# Mutating a nanobody at its interface with YceD

The target is YceD, the large ribosomal RNA subunit accumulation protein of Pseudomonadota. The site combines strands and helices bearing acidic residues with largely hydrophobic loops and a helix near the C terminus.

Target sequence: MSTNLPETVDAARMLSGRRCFEGSLPISMLPRFAEALERADGEVAYALEFGRDAVGVEFLEIRAQCAPWLTCQRTLEPYQHPLDVLQRLGLIRKESDEAGLPEGYEPLLLPEDRQLHPRDLIEDELILALPLVPARPDAELPPQLAGAAEAEPEAKPNPFAALAALKKN

Starting nanobody (VHH): EVQLVESGGGLVQTGGSLRLSCTASGSISRFIAMGWYRQVPGTQYELVAGISNRGSTLYEDSVKGRFTISRDNAKNTLYLQMNSLKPEDTGMYYCAGAVNQYRISSWGQGTQVTVSS

Predicted complex (target, then binder):
């Protein structure tokens, strides 16, 4: 319920205190995420947890839930695409530490000042969770394609997707 | 709108080093990924190196071990350290940033790197 998410947090203090943050944000306060949407109405329910796992790996876990409006690429009509993101980020101080992260962790390289921006981190996870090709799960198929339609395997998020697409002039 | 400006290019002999800088007019933490491209005129743009907001990196095979991408959020600057340069590395180098997975949102004007034999 609260919108008391700090603008900036010190990662060391958050880990030491095992701090948790819960609340909601209007999508309109997430301008990079909103830019990718059909419209910027609605709310994001979030939870952030700083901690250490059983073997001492420092982490930030992000849960974010919303149902943004996207444009279905099959029907060209707006639809709400449910997102439920759960991502544990292993907090590392140098790139070589990535190799020591357990399976299921993605690395987050701490900045030198160890200042994190929780709203930006939530927004990043939501952006990465957006489908590359939005489509309603129940979109009608043309009769000739109904038997050949296959569910695409869920692609792993790729932060470099936009960069990789510019391979051709 | 974040504007990107490259610097650090120049003429260098084979085996030499250069460090390219890309200074942003605003916070680079807004980009989920940034990268360096290069182009020899008349050819396609080639993604040389990328770095994500989480700190993960990728490199084109021909530059692995020789080039290092890094970012400094406090200075709003992206770097490309280029070592053991070869004539094949000659080209115009561009900095780019993406705020999402769909499109590059910012693109620099380029800096020329020329590696003489």
């Amino acid at each position: 319920m609260s919108t008391n998410l700090p603008e900036t947090v010190d990662a060391a203090r958050m880990l030491s205190g095992r701090r948790c943050f819960e609340g909601s944000l209007p999508i309109s306060m997430l301008p990079r995420f909103a830019e990718a949407l059909e419209r910027a109405d609605g709310e994001v329910a979030y939870a952030l947890e700083f901690g250490r796992d059983a073997v001492g790996v420092e982490f930030l876990e992000i849960r974010a839930q919303c149902a943004p409006w996207l444009t279905c690429q099959r029907t060209l009509e707006p639809y709400q695409h449910p997102l439920d993101v759960l991502q544990r980020l292993g907090l590392i101080r140098k790139e070589s530490d990535e190799a020591g992260l357990p399976e299921g962790y993605e690395p987050l390289l701490l900045p030198e000042d160890r200042q994190l921006h929780p709203r930006d981190l939530i927004e990043d996870e939501l952006i990465l969770a957006l489908p590359l090709v939005p489509a309603r799960p129940d979109a009608e198929l043309p009769p000739q394609l109904a038997g050949a339609a296959e569910a695409e395997p869920e692609a792993k998020p790729n932060p470099f997707a936009a960069l990789a697409a510019l391979k051709k002039n | 709108e974040v504007q990107l400006v490259e610097s650090g290019g120049g003429l260098v002999q084979t085996g030499g080093s250069l460090r390219l800088s890309c200074t942003a007019s605003g916070s680079i933490s807004r980009f989920i990924a940034m990268g360096w491209y290069r182009q020899v005129p008349g050819t396609q743009y080639e993604l040389v190196a990328g770095i994500s907001n989480r700190g993960s990196t990728l490199y084109e095979d021909s530059v692995k071990g020789r080039f290092t991408i890094s970012r400094d959020n406090a200075k709003n600057t992206l770097y490309l350290q280029m070592n053991s340069l070869k004539p094949e590395d000659t080209g115009m180098y561009y900095c780019a940033g993406a705020v999402n997975q769909y499109r590059i949102s910012s693109w620099g004007q380029g800096t020329q790197v020329t590696v003489s034999s």

All structures and outcomes described here are computed, and none has been measured in the laboratory. Residues are numbered sequentially along each chain, without an antibody numbering scheme.

In the starting model, the binder's CDR2 meets target E106, D124 and E125, while CDR3 lies along target residues 127 to 132. Binder framework residues Y37, L47 and W107 cover target L163 and L166. Each round mutates the working design, the best nanobody so far, and is compared with it.

## Round 1: R54->S and Q101->R

Predicted affinity falls sharply, and the variant cannot be placed reliably on the target. Binder R54 forms salt bridges with target E106 and E125, which serine cannot reproduce. Binder Q101 hydrogen-bonds to the backbone of target I127, L128, L130 and N158, where a longer, charged arginine may fit poorly. Either mutation could explain the loss.

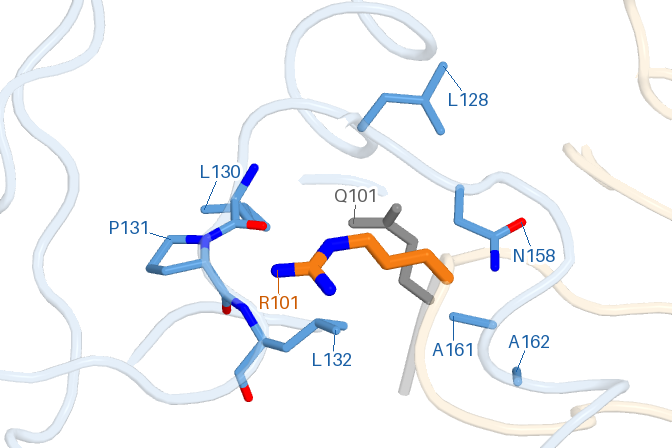
Q101->R is laid onto the earlier design's pose near target L128, L130 and N158, with the old side chain gray, the new one orange and target residues blue. Here and below, any dashes link polar atoms that lie close in one sampled model; the text goes by what most predictions agree on, which may be fewer bonds.

## Round 2: G35->R

This mutation alone brings a large fall in predicted affinity. Binder G35, in CDR1, only grazes target L163, and the variant has no dependable binding geometry. A long, charged side chain probably finds no room beside that leucine.

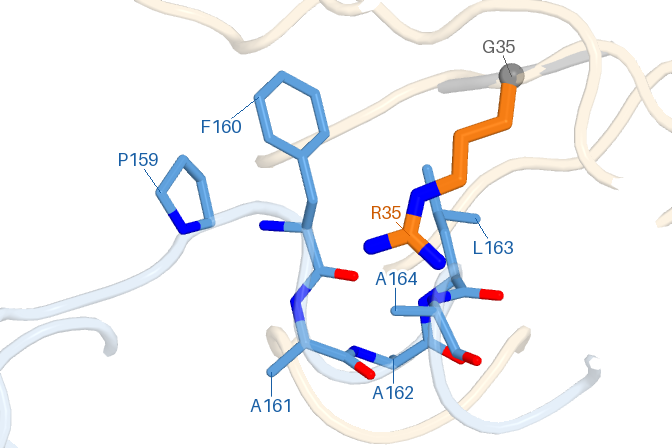
G35->R is overlaid on the earlier pose, beside target F160, A162 and L163.

## Round 3: A33->H and Q101->T

Predicted affinity falls steeply, leaving the pose uncertain. Binder A33, in CDR1, rests against target F160 and L163, where histidine may be too bulky and polar. Threonine is probably too short to reproduce the hydrogen bonds of binder Q101. The two effects cannot be separated.

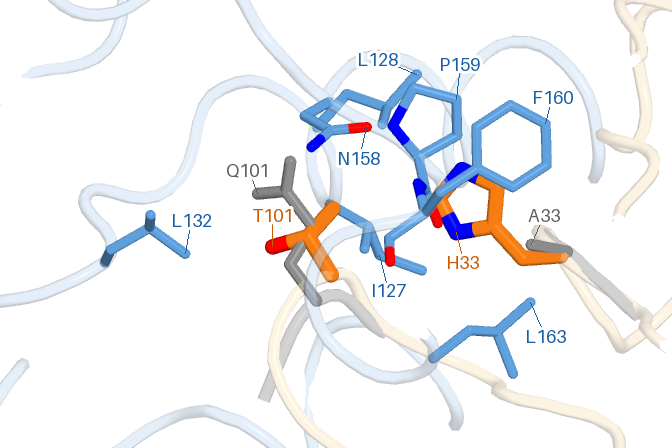
Q101->T and A33->H are overlaid on the earlier pose, among target I127, L128, F160 and L163.

## Round 4: G55->D and L58->R

With these CDR2 mutations, predicted affinity falls far below that of the working design. Binder G55 lightly touches target E95 and L109, and binder L58 lies against target F160. Aspartate might repel the glutamate and arginine might cover the ring poorly, but the modelled complex is too uncertain to confirm either idea.

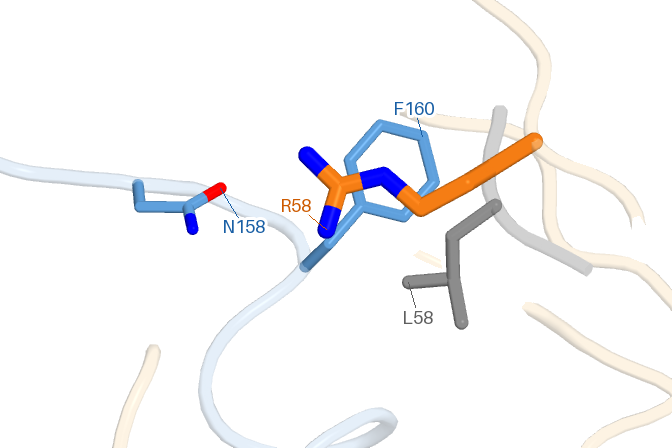
L58->R is shown with target N158 and F160.

## Round 5: L58->M and N100->A

Predicted affinity again falls sharply, and no trustworthy pose emerges. Methionine replaces the branched leucine at target F160 with a more flexible chain. Binder N100, in CDR3, makes only glancing contact with target A36, I127 and A162. These contacts do not explain so large a loss.

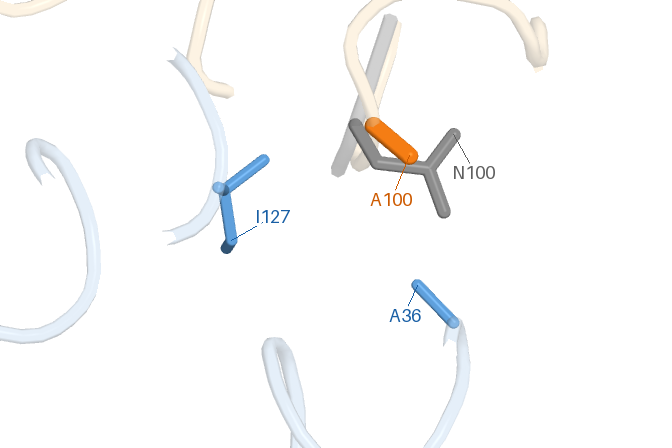
N100->A is shown with target A36 and I127.

## Round 6: I32->L and L58->E

Predicted affinity falls, so the starting nanobody remains the working design. In CDR1, binder L32 keeps the contact with target P159 but trades target I127 for L128. Binder E58 still meets target F160, though a carboxylate is probably a poorer partner for the ring. Binder Q101 also loses its contacts with target L128 and its hydrogen bond to target N158.

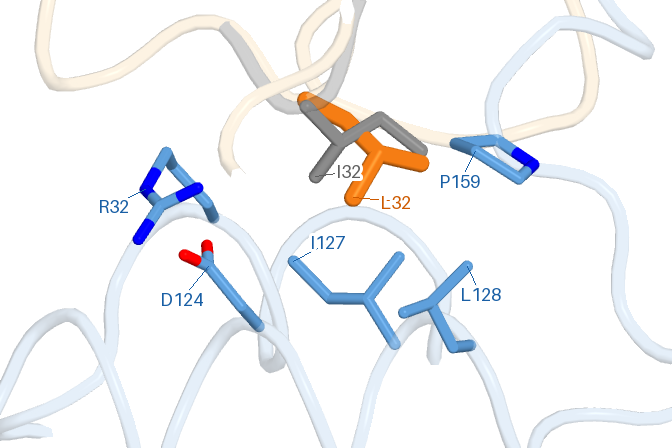
I32->L is shown among target D124, I127, L128 and P159.

## Round 7: V99->I and Q101->I

Predicted affinity rises, and both CDR3 mutations enter the working design. Where V99 only brushes the target, the larger I99 sits against target R32 and E35. Binder I101 gives up glutamine's network of hydrogen bonds, retains the backbone bond to target A162 and leans on target L130.

Nearby, binder I32 exchanges target P159 for D124 and L128, and binder N100 settles against target A36. Better nonpolar packing plausibly outweighs the lost hydrogen bonds, since polar groups are costly to remove from water, but neither mutation can be credited alone.

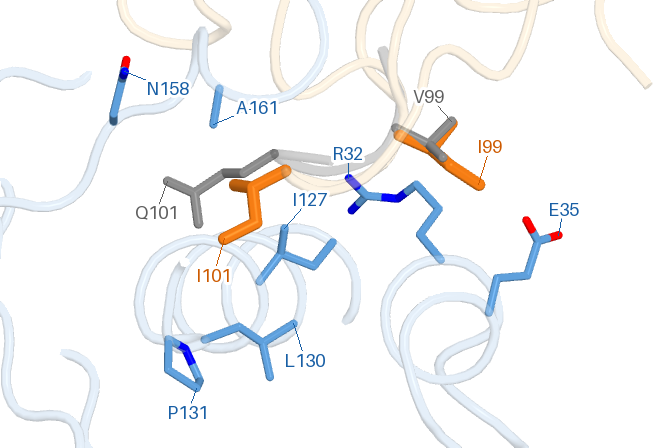
Q101->I and V99->I are shown with target R32, E35, I127 and L130.

## Round 8: I32->L and N53->S

This pair raises predicted affinity and is carried forward. Binder L32 keeps target D124 and L128 and reaches P159 in place of I127. In CDR2, binder S53 preserves the hydrogen bond to target D124 with a smaller side chain. CDR3 loses some packing with target E35, A36 and P134, so the contacts do not clearly explain the gain.

Because I32->L also appears in round 6, L58->E becomes the likelier cause of that fall, although the surrounding sequence differs.

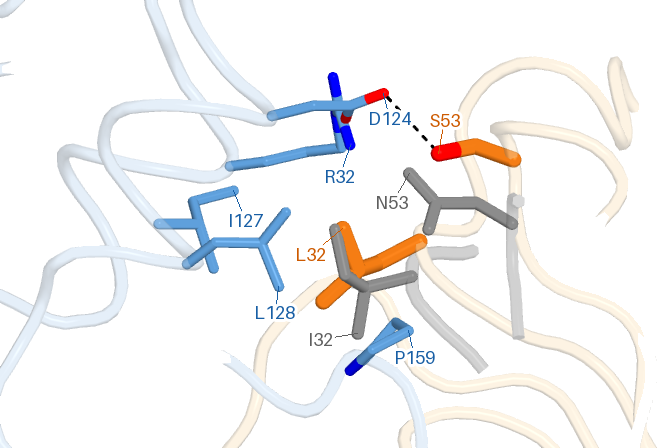
I32->L and N53->S are shown with target D124, I127, L128 and P159.

## Round 9: R54->Q and R103->K

A steep fall in predicted affinity follows. Binder Q54 keeps the backbone bond to target L109 and hydrogen-bonds to target E125, but loses the salt bridges and the contact with target L89. In CDR3, binder R103 pairs with target E35 in the working design, whereas K103 merely skims target A162. The loss of charge pairing at one or both positions is the likely cause.

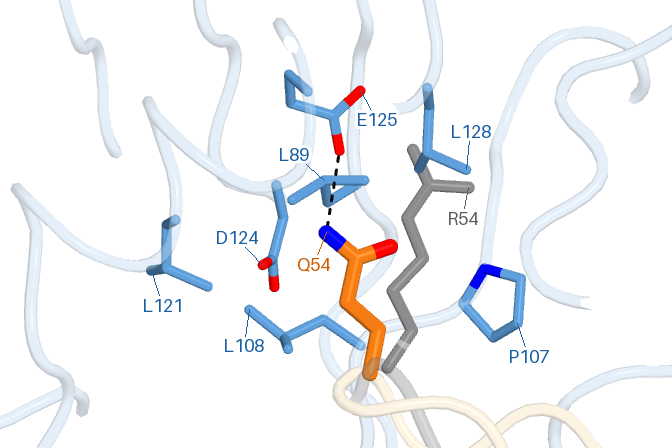
R54->Q is shown with target L89, L108 and E125.

## Round 10: Y102->K

Predicted affinity falls sharply with this single CDR3 mutation. Binder Y102 nestles against target A36, L130 and L132 and hydrogen-bonds to the backbone of target P131. Lysine retains only the alanine contact. This patch appears to suit tyrosine's combination of a broad ring and a hydrogen-bonding group.

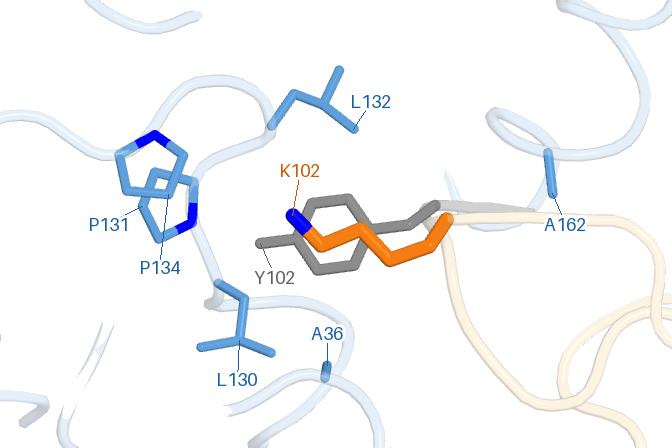
Y102->K is shown with target A36, L130, P131 and L132.

## Round 11: L58->V and I101->T

Together these mutations lower predicted affinity by a wide margin. Binder V58 still touches target F160. Binder T101 keeps the backbone bond to target A162 but loses isoleucine's packing with target L130 and L132, and binder Y102 also parts from L130. Reduced hydrophobic cover of this loop is a plausible cause, though the shorter valine may contribute.

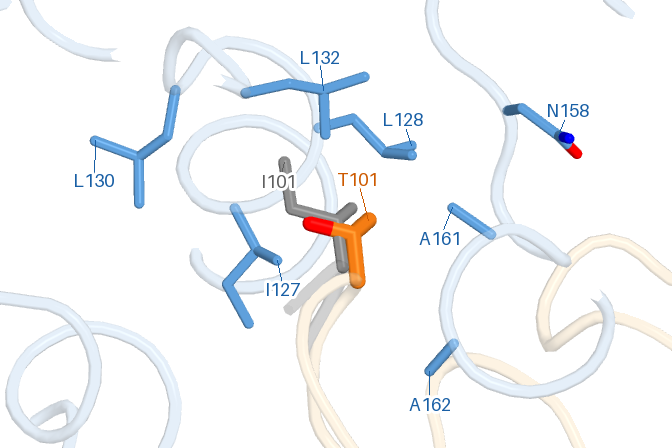
I101->T is shown with target L128, L130, L132 and A162.

## Round 12: I104->L

Predicted affinity falls steeply. Both isomers at this CDR3 position contact target L163 and L166, so the contacts offer no explanation. The position of the side chain's branch may matter for a close fit against the helix.

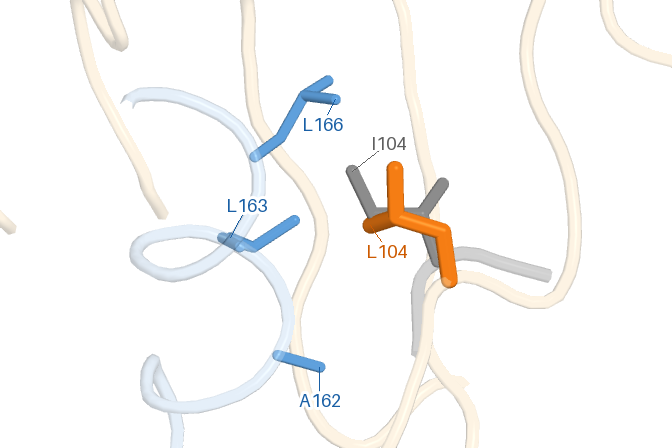
I104->L is shown with target A162, L163 and L166.

## Round 13: I101->L and R103->G

The result is a large fall in predicted affinity. Binder L101 shifts from target L130 and L132 to L128 and P159, losing the backbone bond to target A162. Binder G103 cannot form the salt bridge with target E35 and may make CDR3 more flexible. Either change could unsettle the loop.

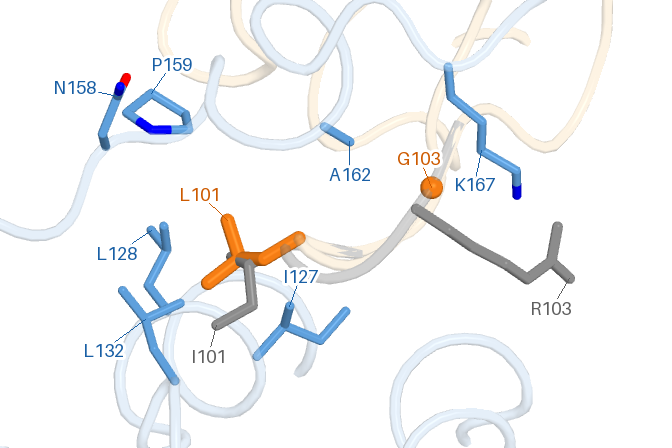
I101->L and R103->G are shown with target L128, L132, P159, A162 and K167.

## Round 14: G55->W

Predicted affinity falls heavily. Tryptophan presses against target L109, which glycine scarcely reaches, but neighbouring binder R54 loses its backbone hydrogen bond to that same residue. Binder I101 also loses contact with target L132. The added bulk, or the loss of glycine's backbone freedom, probably distorts CDR2.

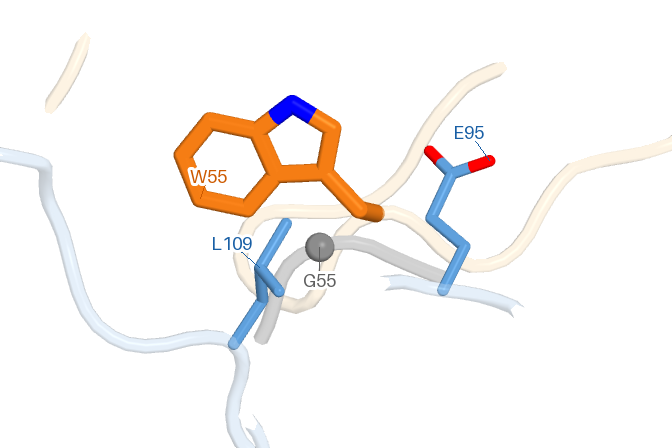
G55->W is shown with target E95 and L109.

## Round 15: S52->N

This CDR2 mutation sends predicted affinity sharply down. Binder S52 fits against target P159 and F160, while the asparagine variant has no reliable pose. The space may be too tight for even a modestly larger side chain.

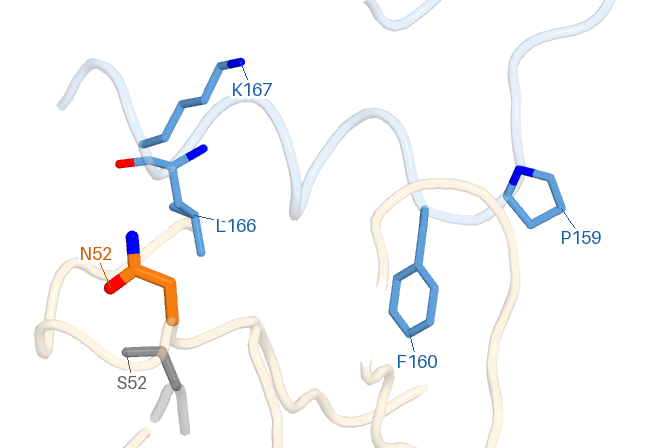
S52->N is shown with target P159, F160, L166 and K167.

## Round 16: S52->Y

Predicted affinity falls sharply here too. Binder Y52 keeps the contacts with target P159 and F160 and adds a hydrogen bond to target N158. However, binder L47 moves from target L163 to F160, and binder I101 loses its backbone bond to target A162. Together with round 15, this suggests that a small residue at position 52 lets the target's C-terminal segment seat properly.

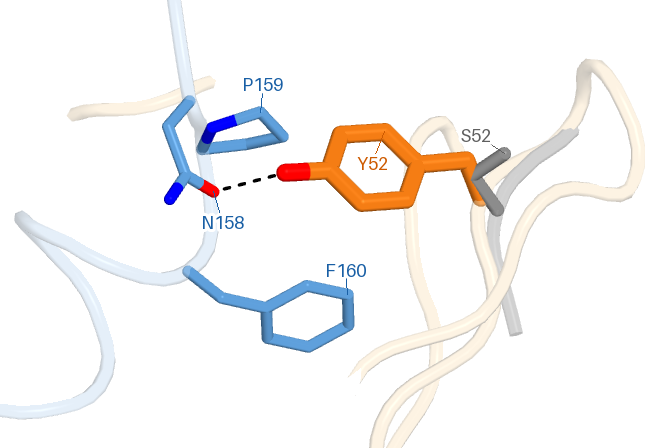
S52->Y is shown with target N158, P159 and F160.

## Round 17: S56->M

Predicted affinity rises, and the mutation joins the working design. Binder S56, in CDR2, has only marginal contact with target P159 and F160. Methionine reaches a different patch, made of target E95, E98 and P107, and binder T57 gains packing and a backbone hydrogen bond with E95. The long, flexible side chain probably extends the interface by lying along the proline and the nonpolar stems of the glutamates.

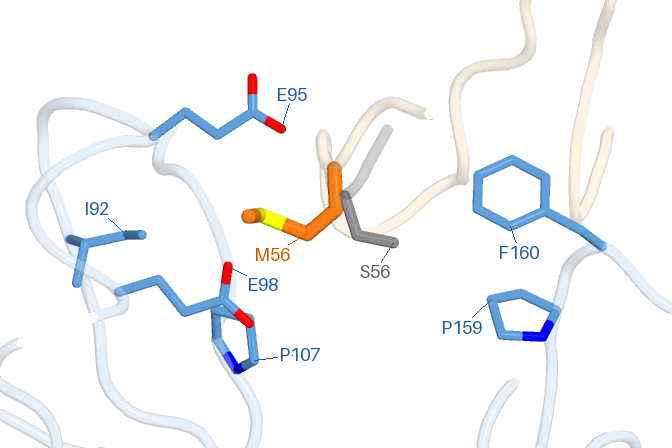
S56->M is shown with target E95, E98, P107, P159 and F160.

## The final design

The best design is the one from round 17, carrying I32->L, N53->S, S56->M, V99->I and Q101->I. Its predicted affinity is far above that of the starting nanobody, and its interface is modelled with confidence.

Final nanobody: EVQLVESGGGLVQTGGSLRLSCTASGSISRFLAMGWYRQVPGTQYELVAGISSRGMTLYEDSVKGRFTISRDNAKNTLYLQMNSLKPEDTGMYYCAGAINIYRISSWGQGTQVTVSS

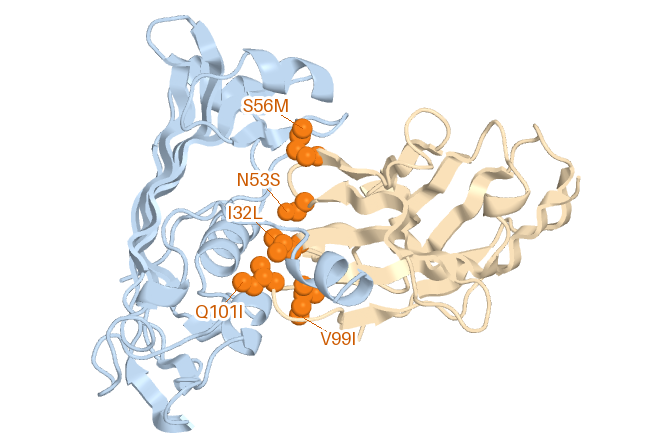
The final complex is shown with the target pale blue, the binder pale orange and the side chains that differ from the start as orange spheres.

## What YceD wants from a binder

The predictions favor closely fitted hydrophobic side chains over the target's loops and C-terminal helix. Binder I101 and Y102 cover target L130 and L132 while hydrogen-bonding to the target backbone. Binder I104, with framework Y37, L47 and W107, covers target L163 and L166, and binder L58 meets target F160. Binder L32 and I99 add packing, although each was gained only as part of a pair.

On the acidic face, the favored arrangement has binder R54 pairing with target E106 and E125, a small hydrogen-bonding residue at binder position 53 facing target D124, and binder M56 reaching target E95, E98 and P107.

The predictions argue against enlarging binder G35, S52 or G55, replacing Y102 with lysine, or even exchanging I104 for leucine. Less directly, paired mutations disfavor bulk at binder position 33, replacement of L58, loss of the arginines at 54 and 103, and arginine, threonine or leucine at 101. New contacts appear most useful when they leave the backbone hydrogen bonds to target L109 and A162 intact.